A nanobody against an iron dependent repressor

The target was an iron dependent repressor from Eubacteriales, possibly a single domain of the protein. The site was a largely helical surface flanked by loops, with hydrophobic and charged side chains close together.

Target sequence: MANRIALTAANIRYLLALKTLEKEGAGTRSVDIASSLGLSKPSVHNMMNTFTEMGLVSKNAYGAAFLTELGNETANRYVRYYDSVEGLLKGSFPGAGDVGSATCYLLAEMPEASLEALCRRTEAGKAE

Starting nanobody: QVQLQESGGGLVQPGGSLRLSCAASGRPFTFYDMSWFRQAPGKEREFVATASWLTGRTFYADSVQGRFTVSRDNAKNTVYLQMNSLKPEDTAVYYCAIEGWDLSGESKSYWGQGTQVTVSS

This is the structural model for those sequences.
Amino acid sequence: MANRIALTAANIRYLLALKTLEKEGAGTRSVDIASSLGLSKPSVHNMMNTFTEMGLVSKNAYGAAFLTELGNETANRYVRYYDSVEGLLKGSFPGAGDVGSATCYLLAEMPEASLEALCRRTEAGKAE
Amino acid sequence: QVQLQESGGGLVQPGGSLRLSCAASGRPFTFYDMSWFRQAPGKEREFVATASWLTGRTFYADSVQGRFTVSRDNAKNTVYLQMNSLKPEDTAVYYCAIEGWDLSGESKSYWGQGTQVTVSS
């Protein structure tokens, strides 16, 4: 069975942001994370410590942080979930503009099995 | 201090094209959705288009689908709206909106002052 990790909405937001910042597998420096997320350096350190404890992130000898194999697997699942829920919310609330916060809260509150089922229904429809 | 500056509006004939830009300053908005809305006189503001921060997906109102293209350039902190095959019904003030959430998880919404687009037959 795959190892599943409980994530808060904030965890999901940061994990997905890290996934978008990580280019070519080279990792992301703390200063680039801080500037891109609008976070202080202490906040970035606290977030990275949390992700390291969860096994999602590691640092190389040069201080760059990058997603572990578990981190990448988890981020890839949550990109899929985000895409499906974002589409559902935009279809249901077309005038809303931004649905990103609501998307992350739904991802955090819904059982992952339910999110997987949603994605499979959406993907089956596209395959036809 | 966050500031949004729209540009590119004007008067154009039906069938013409315009490209709107909205440059944001004060902080990076890489992880925010960037959207366009419009309001014609006497009407409610309506959604036009969004560029998603995560996937780069674009969403459009039915009335502009296939004619308008939204895009973003995170390095320039800018969102664009390419408007083709313009119709008199597209006449409105166009607003950019940048929306997301801050460090505390609180939703934030920033709006430009608008740029007039007039399509006159």
């Amino acid at each position: 069975m795959a190892n599943r990790i409980a994530l808060t909405a904030a965890n999901i937001r940061y994990l997905l942001a890290l996934k978008t910042l990580e280019k070519e597998g080279a990792g992301t420096r703390s200063v680039d994370i801080a500037s891109s997320l609008g976070l202080s350096k202490p906040s970035v350190h606290n977030m990275m410590n949390t992700f390291t404890e969860m096994g999602l992130v590691s640092k190389n000898a040069y201080g760059a942080a990058f997603l572990t194999e578990l981190g990448n697997e988890t981020a890839n699942r949550y990109v899929r979930y985000y895409d499906s829920v974002e589409g559902l919310l935009k279809g249901s609330f077309p005038g809303a503009g931004d649905v990103g916060s609501a998307t992350c809260y739904l991802l955090a509150e819904m059982p992952e099995a339910s999110l997987e089922a949603l994605c499979r229904r959406t993907e089956a429809g596209k395959a036809e | 201090q966050v500031q949004l500056q729209e540009s590119g509006g004007g008067l154009v004939q039906p069938g013409g094209s315009l490209r709107l830009s909205c440059a944001a300053s004060g902080r990076p908005f890489t992880f925010y959705d960037m959207s366009w809305f419009r309001q014609a006189p006497g009407k409610e503001r309506e959604f036009v288009a969004t560029a998603s921060w995560l996937t780069g997906r674009t969403f459009y109102a039915d009335s502009v689908q296939g004619r308008f293209t939204v895009s973003r350039d995170n390095a320039k902190n800018t969102v664009y709206l390419q408007m083709n095959s313009l119709k008199p019904e597209d006449t409105a003030v166009y607003y950019c909106a940048i929306e997301g959430w801050d460090l505390s998880g609180e939703s934030k919404s920033y709006w430009g002052q608008g740029t007039q687009v007039t399509v006159s037959s």

Every structure and outcome described here was computed, not measured. Numbering runs sequentially along each chain rather than following an antibody scheme.

At the start, the nanobody's CDR1 lay against target L21 and L37, CDR2 faced the helix bearing target Y82, D83, E86 and K90, and W101 of CDR3 sat among target A9, R13, C104 and Y105. Each variant was built on the working design, the best so far, and compared with it.

The first edit, P28K, replaced a CDR1 proline with no stable contact with the target. Predicted binding was essentially unchanged. The lysine found no lasting partner either, and the proline stayed.

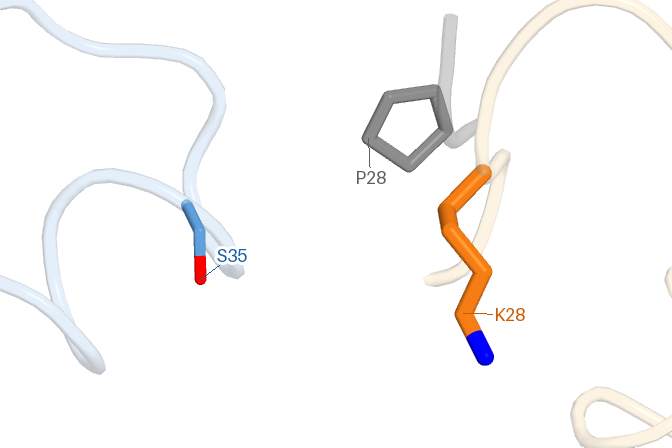
P28K near target S35, with the old side chain gray, the new one orange and target residues blue. Here and below, any dashes link polar atoms that lie close in one sampled model; some don't hold up in repeat predictions, and the text doesn't count them.

Next came F31V with T50D. In CDR1, F31 had rested on target A17, L21, S36 and L37, while T50 in CDR2 lay against target K90. The pair brought a predicted gain and entered the working design. V31 retained only the A17 contact, but D50 and the binder's D33 both formed salt bridges with K90. Pairing that lysine with carboxylates plausibly helped, though neither edit was tested alone.

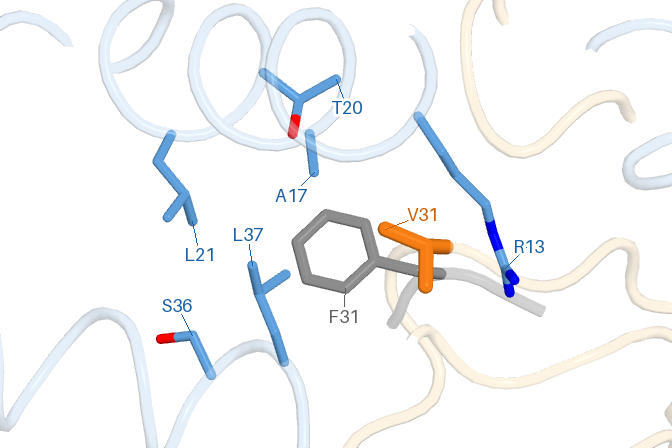
F31V with target R13, A17, T20, L21, S36 and L37.

L103W enlarged a CDR3 leucine that touched target R13, Y14 and L39. This was a predicted gain, and it was kept. The tryptophan held those contacts, reached A17 and L37, and made a backbone hydrogen bond with Y14. Its broad ring probably covered more of this partly hydrophobic patch.

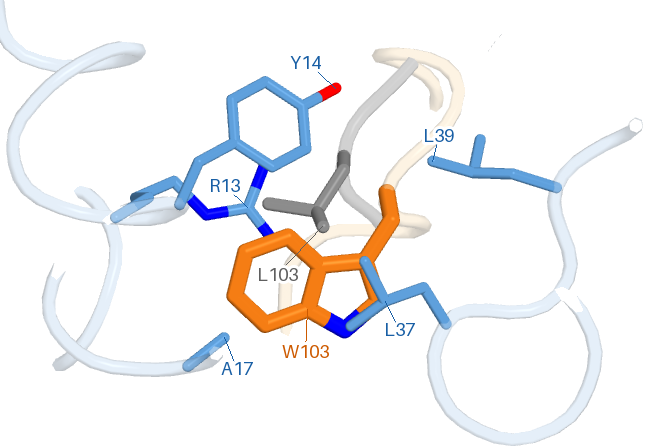
L103W with target R13, Y14, A17, L37 and L39.

S52D changed the CDR2 serine that hydrogen bonded to target E86. A large predicted loss followed. The nanobody could no longer be placed reliably, probably because a hydrogen bond donor had become a negative charge facing another.

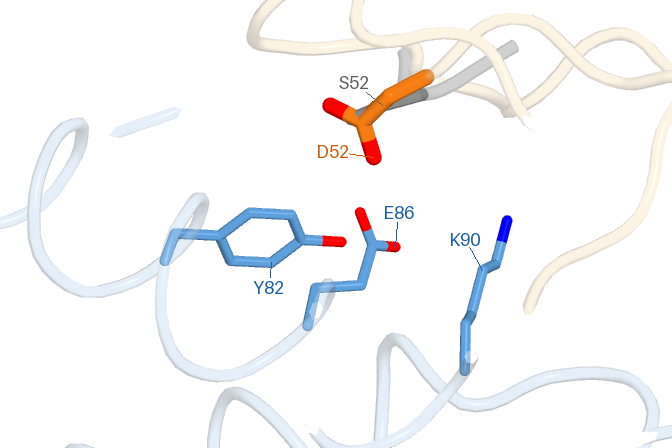
S52D with target Y82, E86 and K90.

W103A removed the ring spanning target R13, Y14, A17, L37 and L39. The result was a predicted loss. Alanine only grazed target Y14, L39 and S43, and CDR1 lost contacts too, suggesting that nothing in this variant made up for the missing packing.

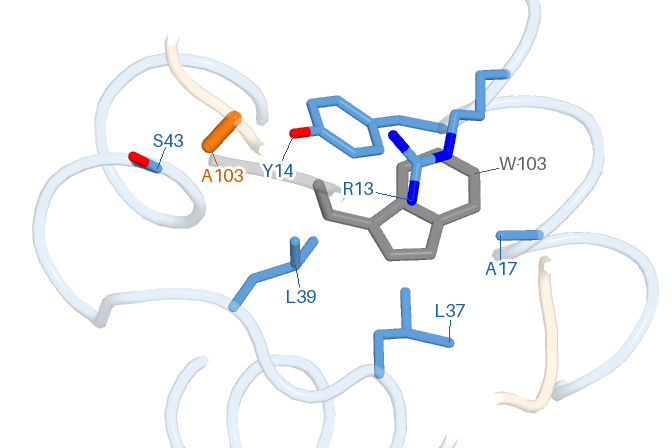
W103A with target R13, Y14, A17, L37, L39 and S43.

S52L put a hydrophobic side chain in place of the serine bonded to target E86. The predicted loss was large. Leucine lay against E86 and the nanobody shifted, likely because the bulkier group crowded the carboxylate without offering a hydrogen bond.

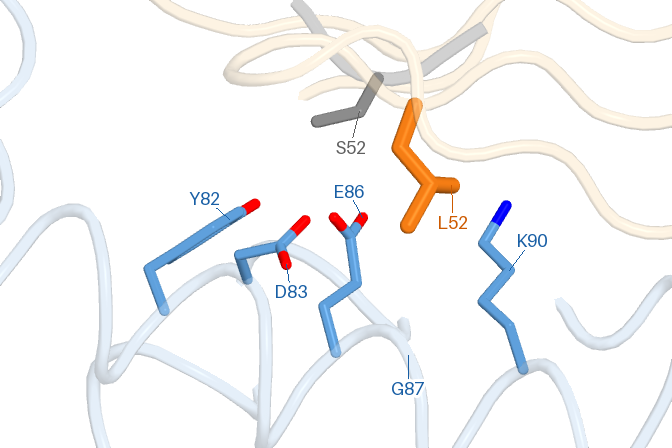
S52L with target Y82, D83, E86, G87 and K90.

L54Y and R57G were tried together in CDR2. L54 had nestled against target L16, V79 and Y82, and R57 had made a salt bridge and a backbone hydrogen bond with target D83. They produced a large predicted loss, with no dependable binding geometry. Either crowding by tyrosine or removal of the arginine could have been responsible.

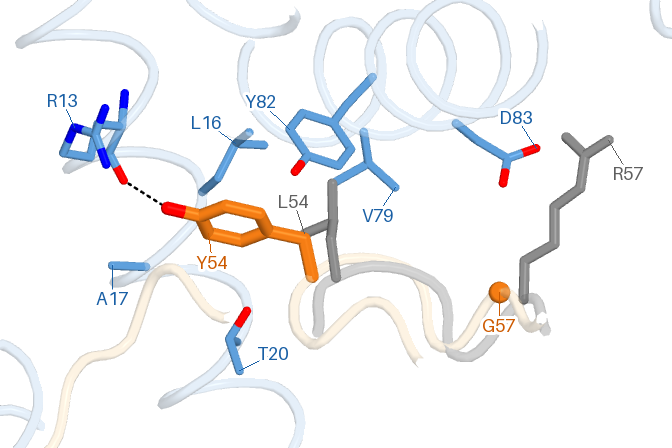
L54Y and R57G with target R13, L16, A17, T20, V79, Y82 and D83.

Another variant combined W53I and D102Y. W53 in CDR2 covered target L16, A17 and T20 and hydrogen bonded to Y82, whereas D102 in CDR3 just brushed target R13. This gave a large predicted loss. I53 held no persistent contact, and Y102 hardly reached target L37. Losing the indole, which both packed and donated a bond, seemed the likelier cause, although it was not isolated.

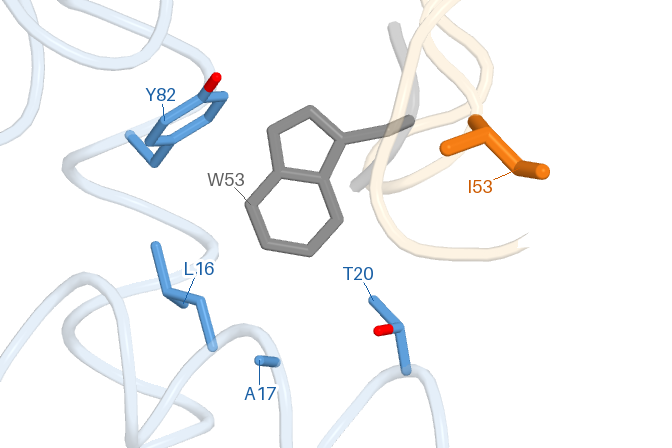
W53I with target L16, A17, T20 and Y82.

R57H shortened the arginine that gripped target D83 and lay near the like charge of target K126. On its own it caused a large predicted loss. Histidine still hydrogen bonded to D83, but the salt bridge went, the nanobody moved, and its D33 parted from target K90. Arginine's reach and dependable charge apparently mattered more than any repulsion from K126.

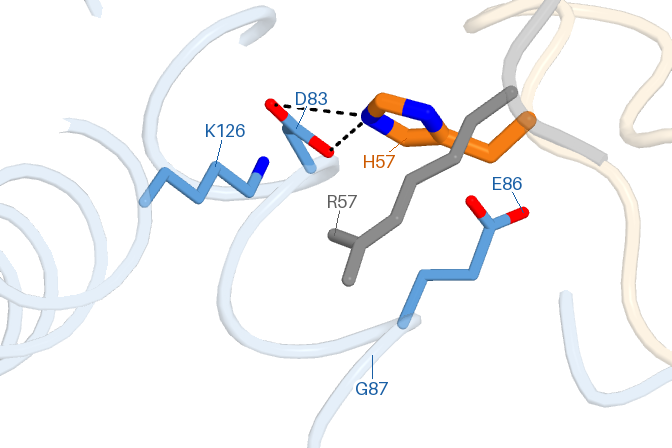
R57H with target D83, E86, G87 and K126.

S52T and L54T altered both the hydrogen bond donor to target E86 and the leucine on target L16, V79 and Y82. A large predicted loss resulted. The nanobody shifted, leaving T52 in marginal contact with E86 and K90, while T54 bonded to target D83 and gave up L16 and V79. Branching at 52 or reduced hydrophobic packing at 54 may have been the cost.

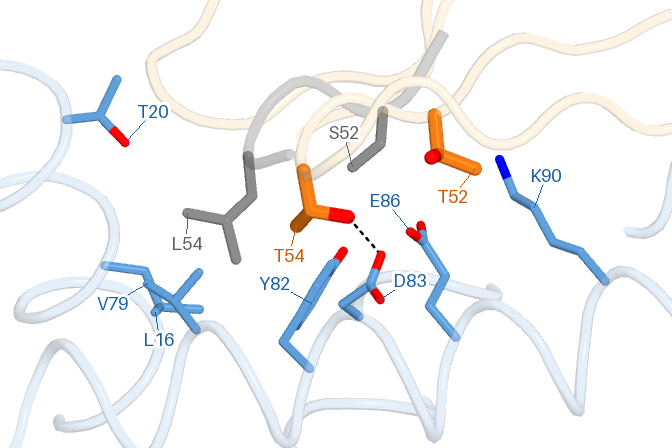
S52T and L54T with target L16, T20, V79, Y82, D83, E86 and K90.

T30I, at a CDR1 residue touching target L21, was paired with S52N, at the partner of target E86. Here too the predicted loss was large. Both contacts survived, while binder F47 left target P94 and binder T55 left target D83. These changes explained the result poorly, though every replacement tried at 52 was bigger than serine, hinting at limited room.

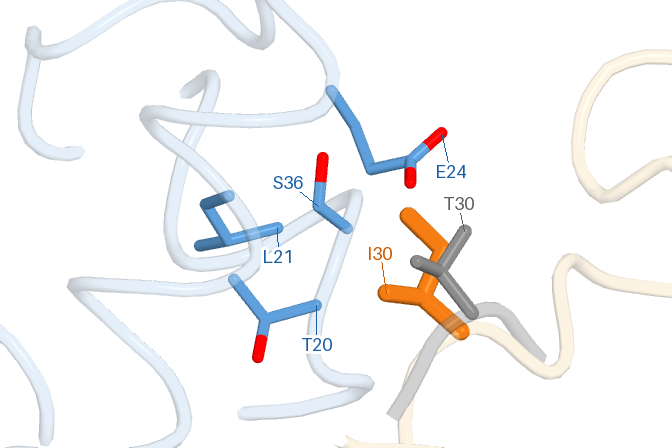
T30I with target T20, L21, E24 and S36.

E99R and W103G both changed CDR3, where E99 lay on target G97 and W103 covered the patch around target Y14. Together they yielded a predicted gain and were carried forward. R99 kept the G97 contact and hydrogen bonded to the backbone of target G95. G103 scarcely touched the target, but binder V31 and D102 gained backbone hydrogen bonds with target R13 and Y14, respectively. Arginine may have suited the neighborhood of target D98, and glycine may have let the loop settle in a way alanine had not, but their contributions could not be separated.

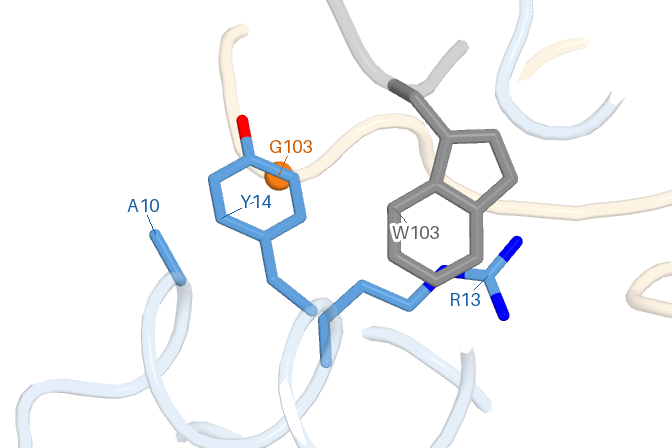
W103G with target A10, R13 and Y14, the old binder overlaid on the new pose.

D102F and S107K followed, also in CDR3. D102 now touched target L39 besides bonding to Y14, and S107 hydrogen bonded to target D98. The outcome was a predicted loss. F102 only skimmed target R13 and K107 had no regular partner, so the likely cost was two hydrogen bonds given up for little.

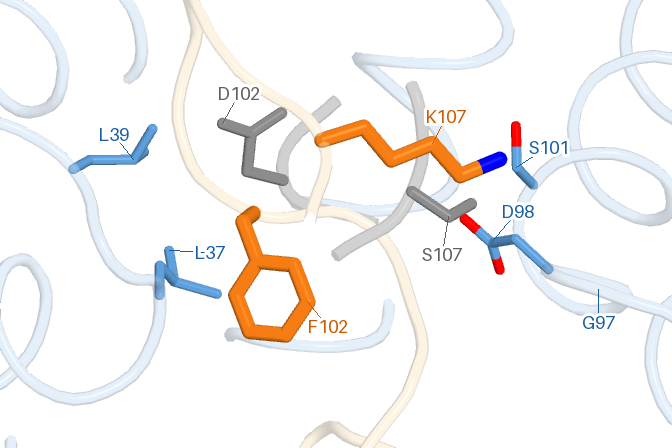
D102F and S107K with target L37, L39, G97, D98 and S101.

P28W and G103Y added two aromatic rings. P28 by now rested on target S35 and S36, and G103 lightly touched target A10, R13 and Y14. This variant showed a predicted loss. Y103 packed against Y14 and L39 and made a backbone hydrogen bond with R13, but W28 found no stable contact, and binder R27, T30 and V31 each lost an interaction. Since a ring at 103 had helped earlier, disturbance of CDR1 was a plausible cause.

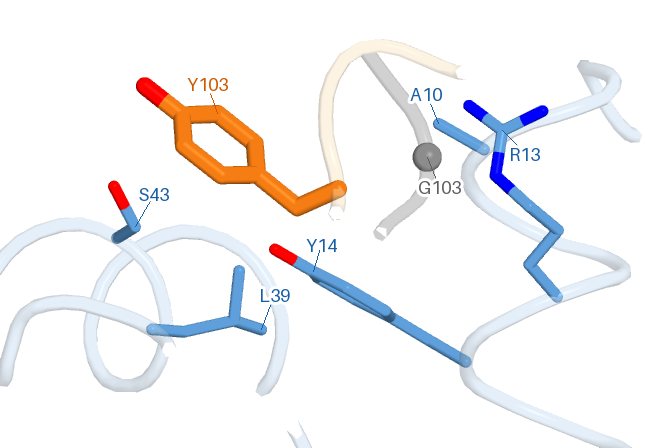
G103Y with target A10, R13, Y14, L39 and S43.

P28Q and D33Y changed the proline on target S35 and S36 and the CDR1 aspartate that paired with target K90 while sitting close to target E86. The predicted loss was large. Y33 hydrogen bonded to target Y82 and E86, but the salt bridge was gone, Q28 made only glancing contacts, and binder R27 lost its backbone partners. The new bonds apparently did not compensate.

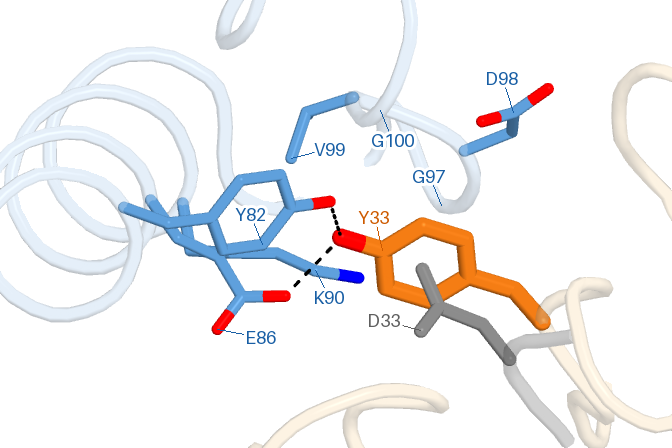
D33Y with target Y82, E86, K90, G97, D98, V99 and G100.

F59P removed a CDR2 ring lying across target E86, G87 and K90. There was no clear predicted gain or loss. Proline kept only K90, while binder Y32 picked up target L37 and binder D102 lost its bond to target Y14. The ring seemed dispensable, but F59 was retained.

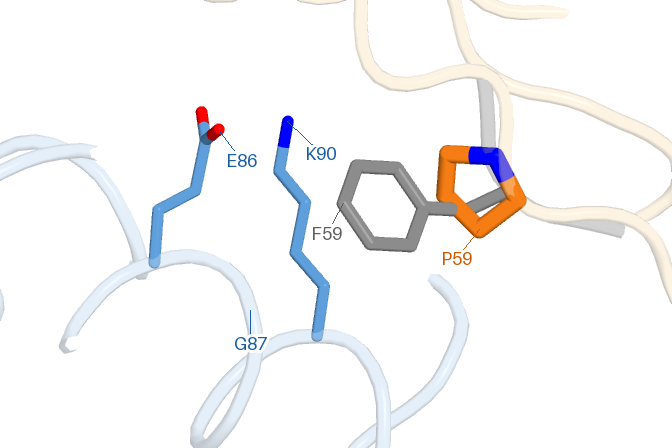
F59P with target E86, G87 and K90.

The best design overall carried F31V, T50D, E99R and L103G, the last by way of tryptophan. It represented a large predicted gain over the start, with a confidently modelled interface.

Final nanobody: QVQLQESGGGLVQPGGSLRLSCAASGRPFTVYDMSWFRQAPGKEREFVADASWLTGRTFYADSVQGRFTVSRDNAKNTVYLQMNSLKPEDTAVYYCAIRGWDGSGESKSYWGQGTQVTVSS

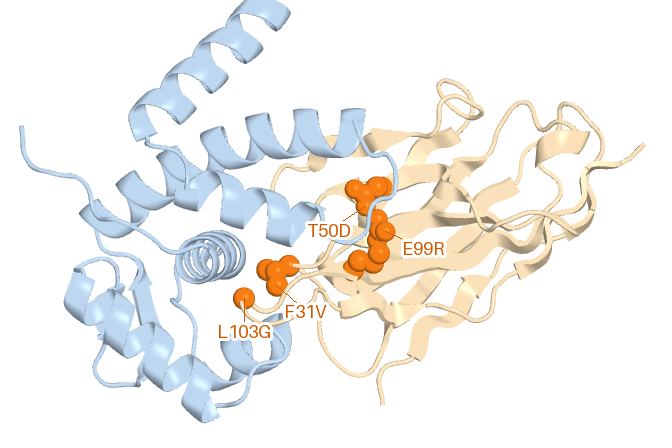
The final complex, with the target pale blue, the binder pale orange and side chains differing from the start as orange spheres.

The predictions favored a binder whose CDR2 closely matched the helix from target V79 to K90. That meant a small hydrogen bond donor, serine, at binder position 52 for target E86, arginine at 57 for target D83, and carboxylates at 33 and 50 for target K90. Binder W53 and L54 supplied hydrophobic cover around target L16 and Y82, although the evidence for them, as for D33 and D50, came from paired edits.

Elsewhere, the favored design kept P28 and a compact V31 in CDR1, and polar D102 and S107 in CDR3. Binder W101 packed between target R13 and Y105 but was never varied. Position 103 did well as tryptophan, or as glycine together with R99, while position 59 tolerated losing its ring. The predictions argued against bulk or negative charge at 52, shortening R57, and giving up established salt bridges or CDR1 contacts for extra aromatic surface.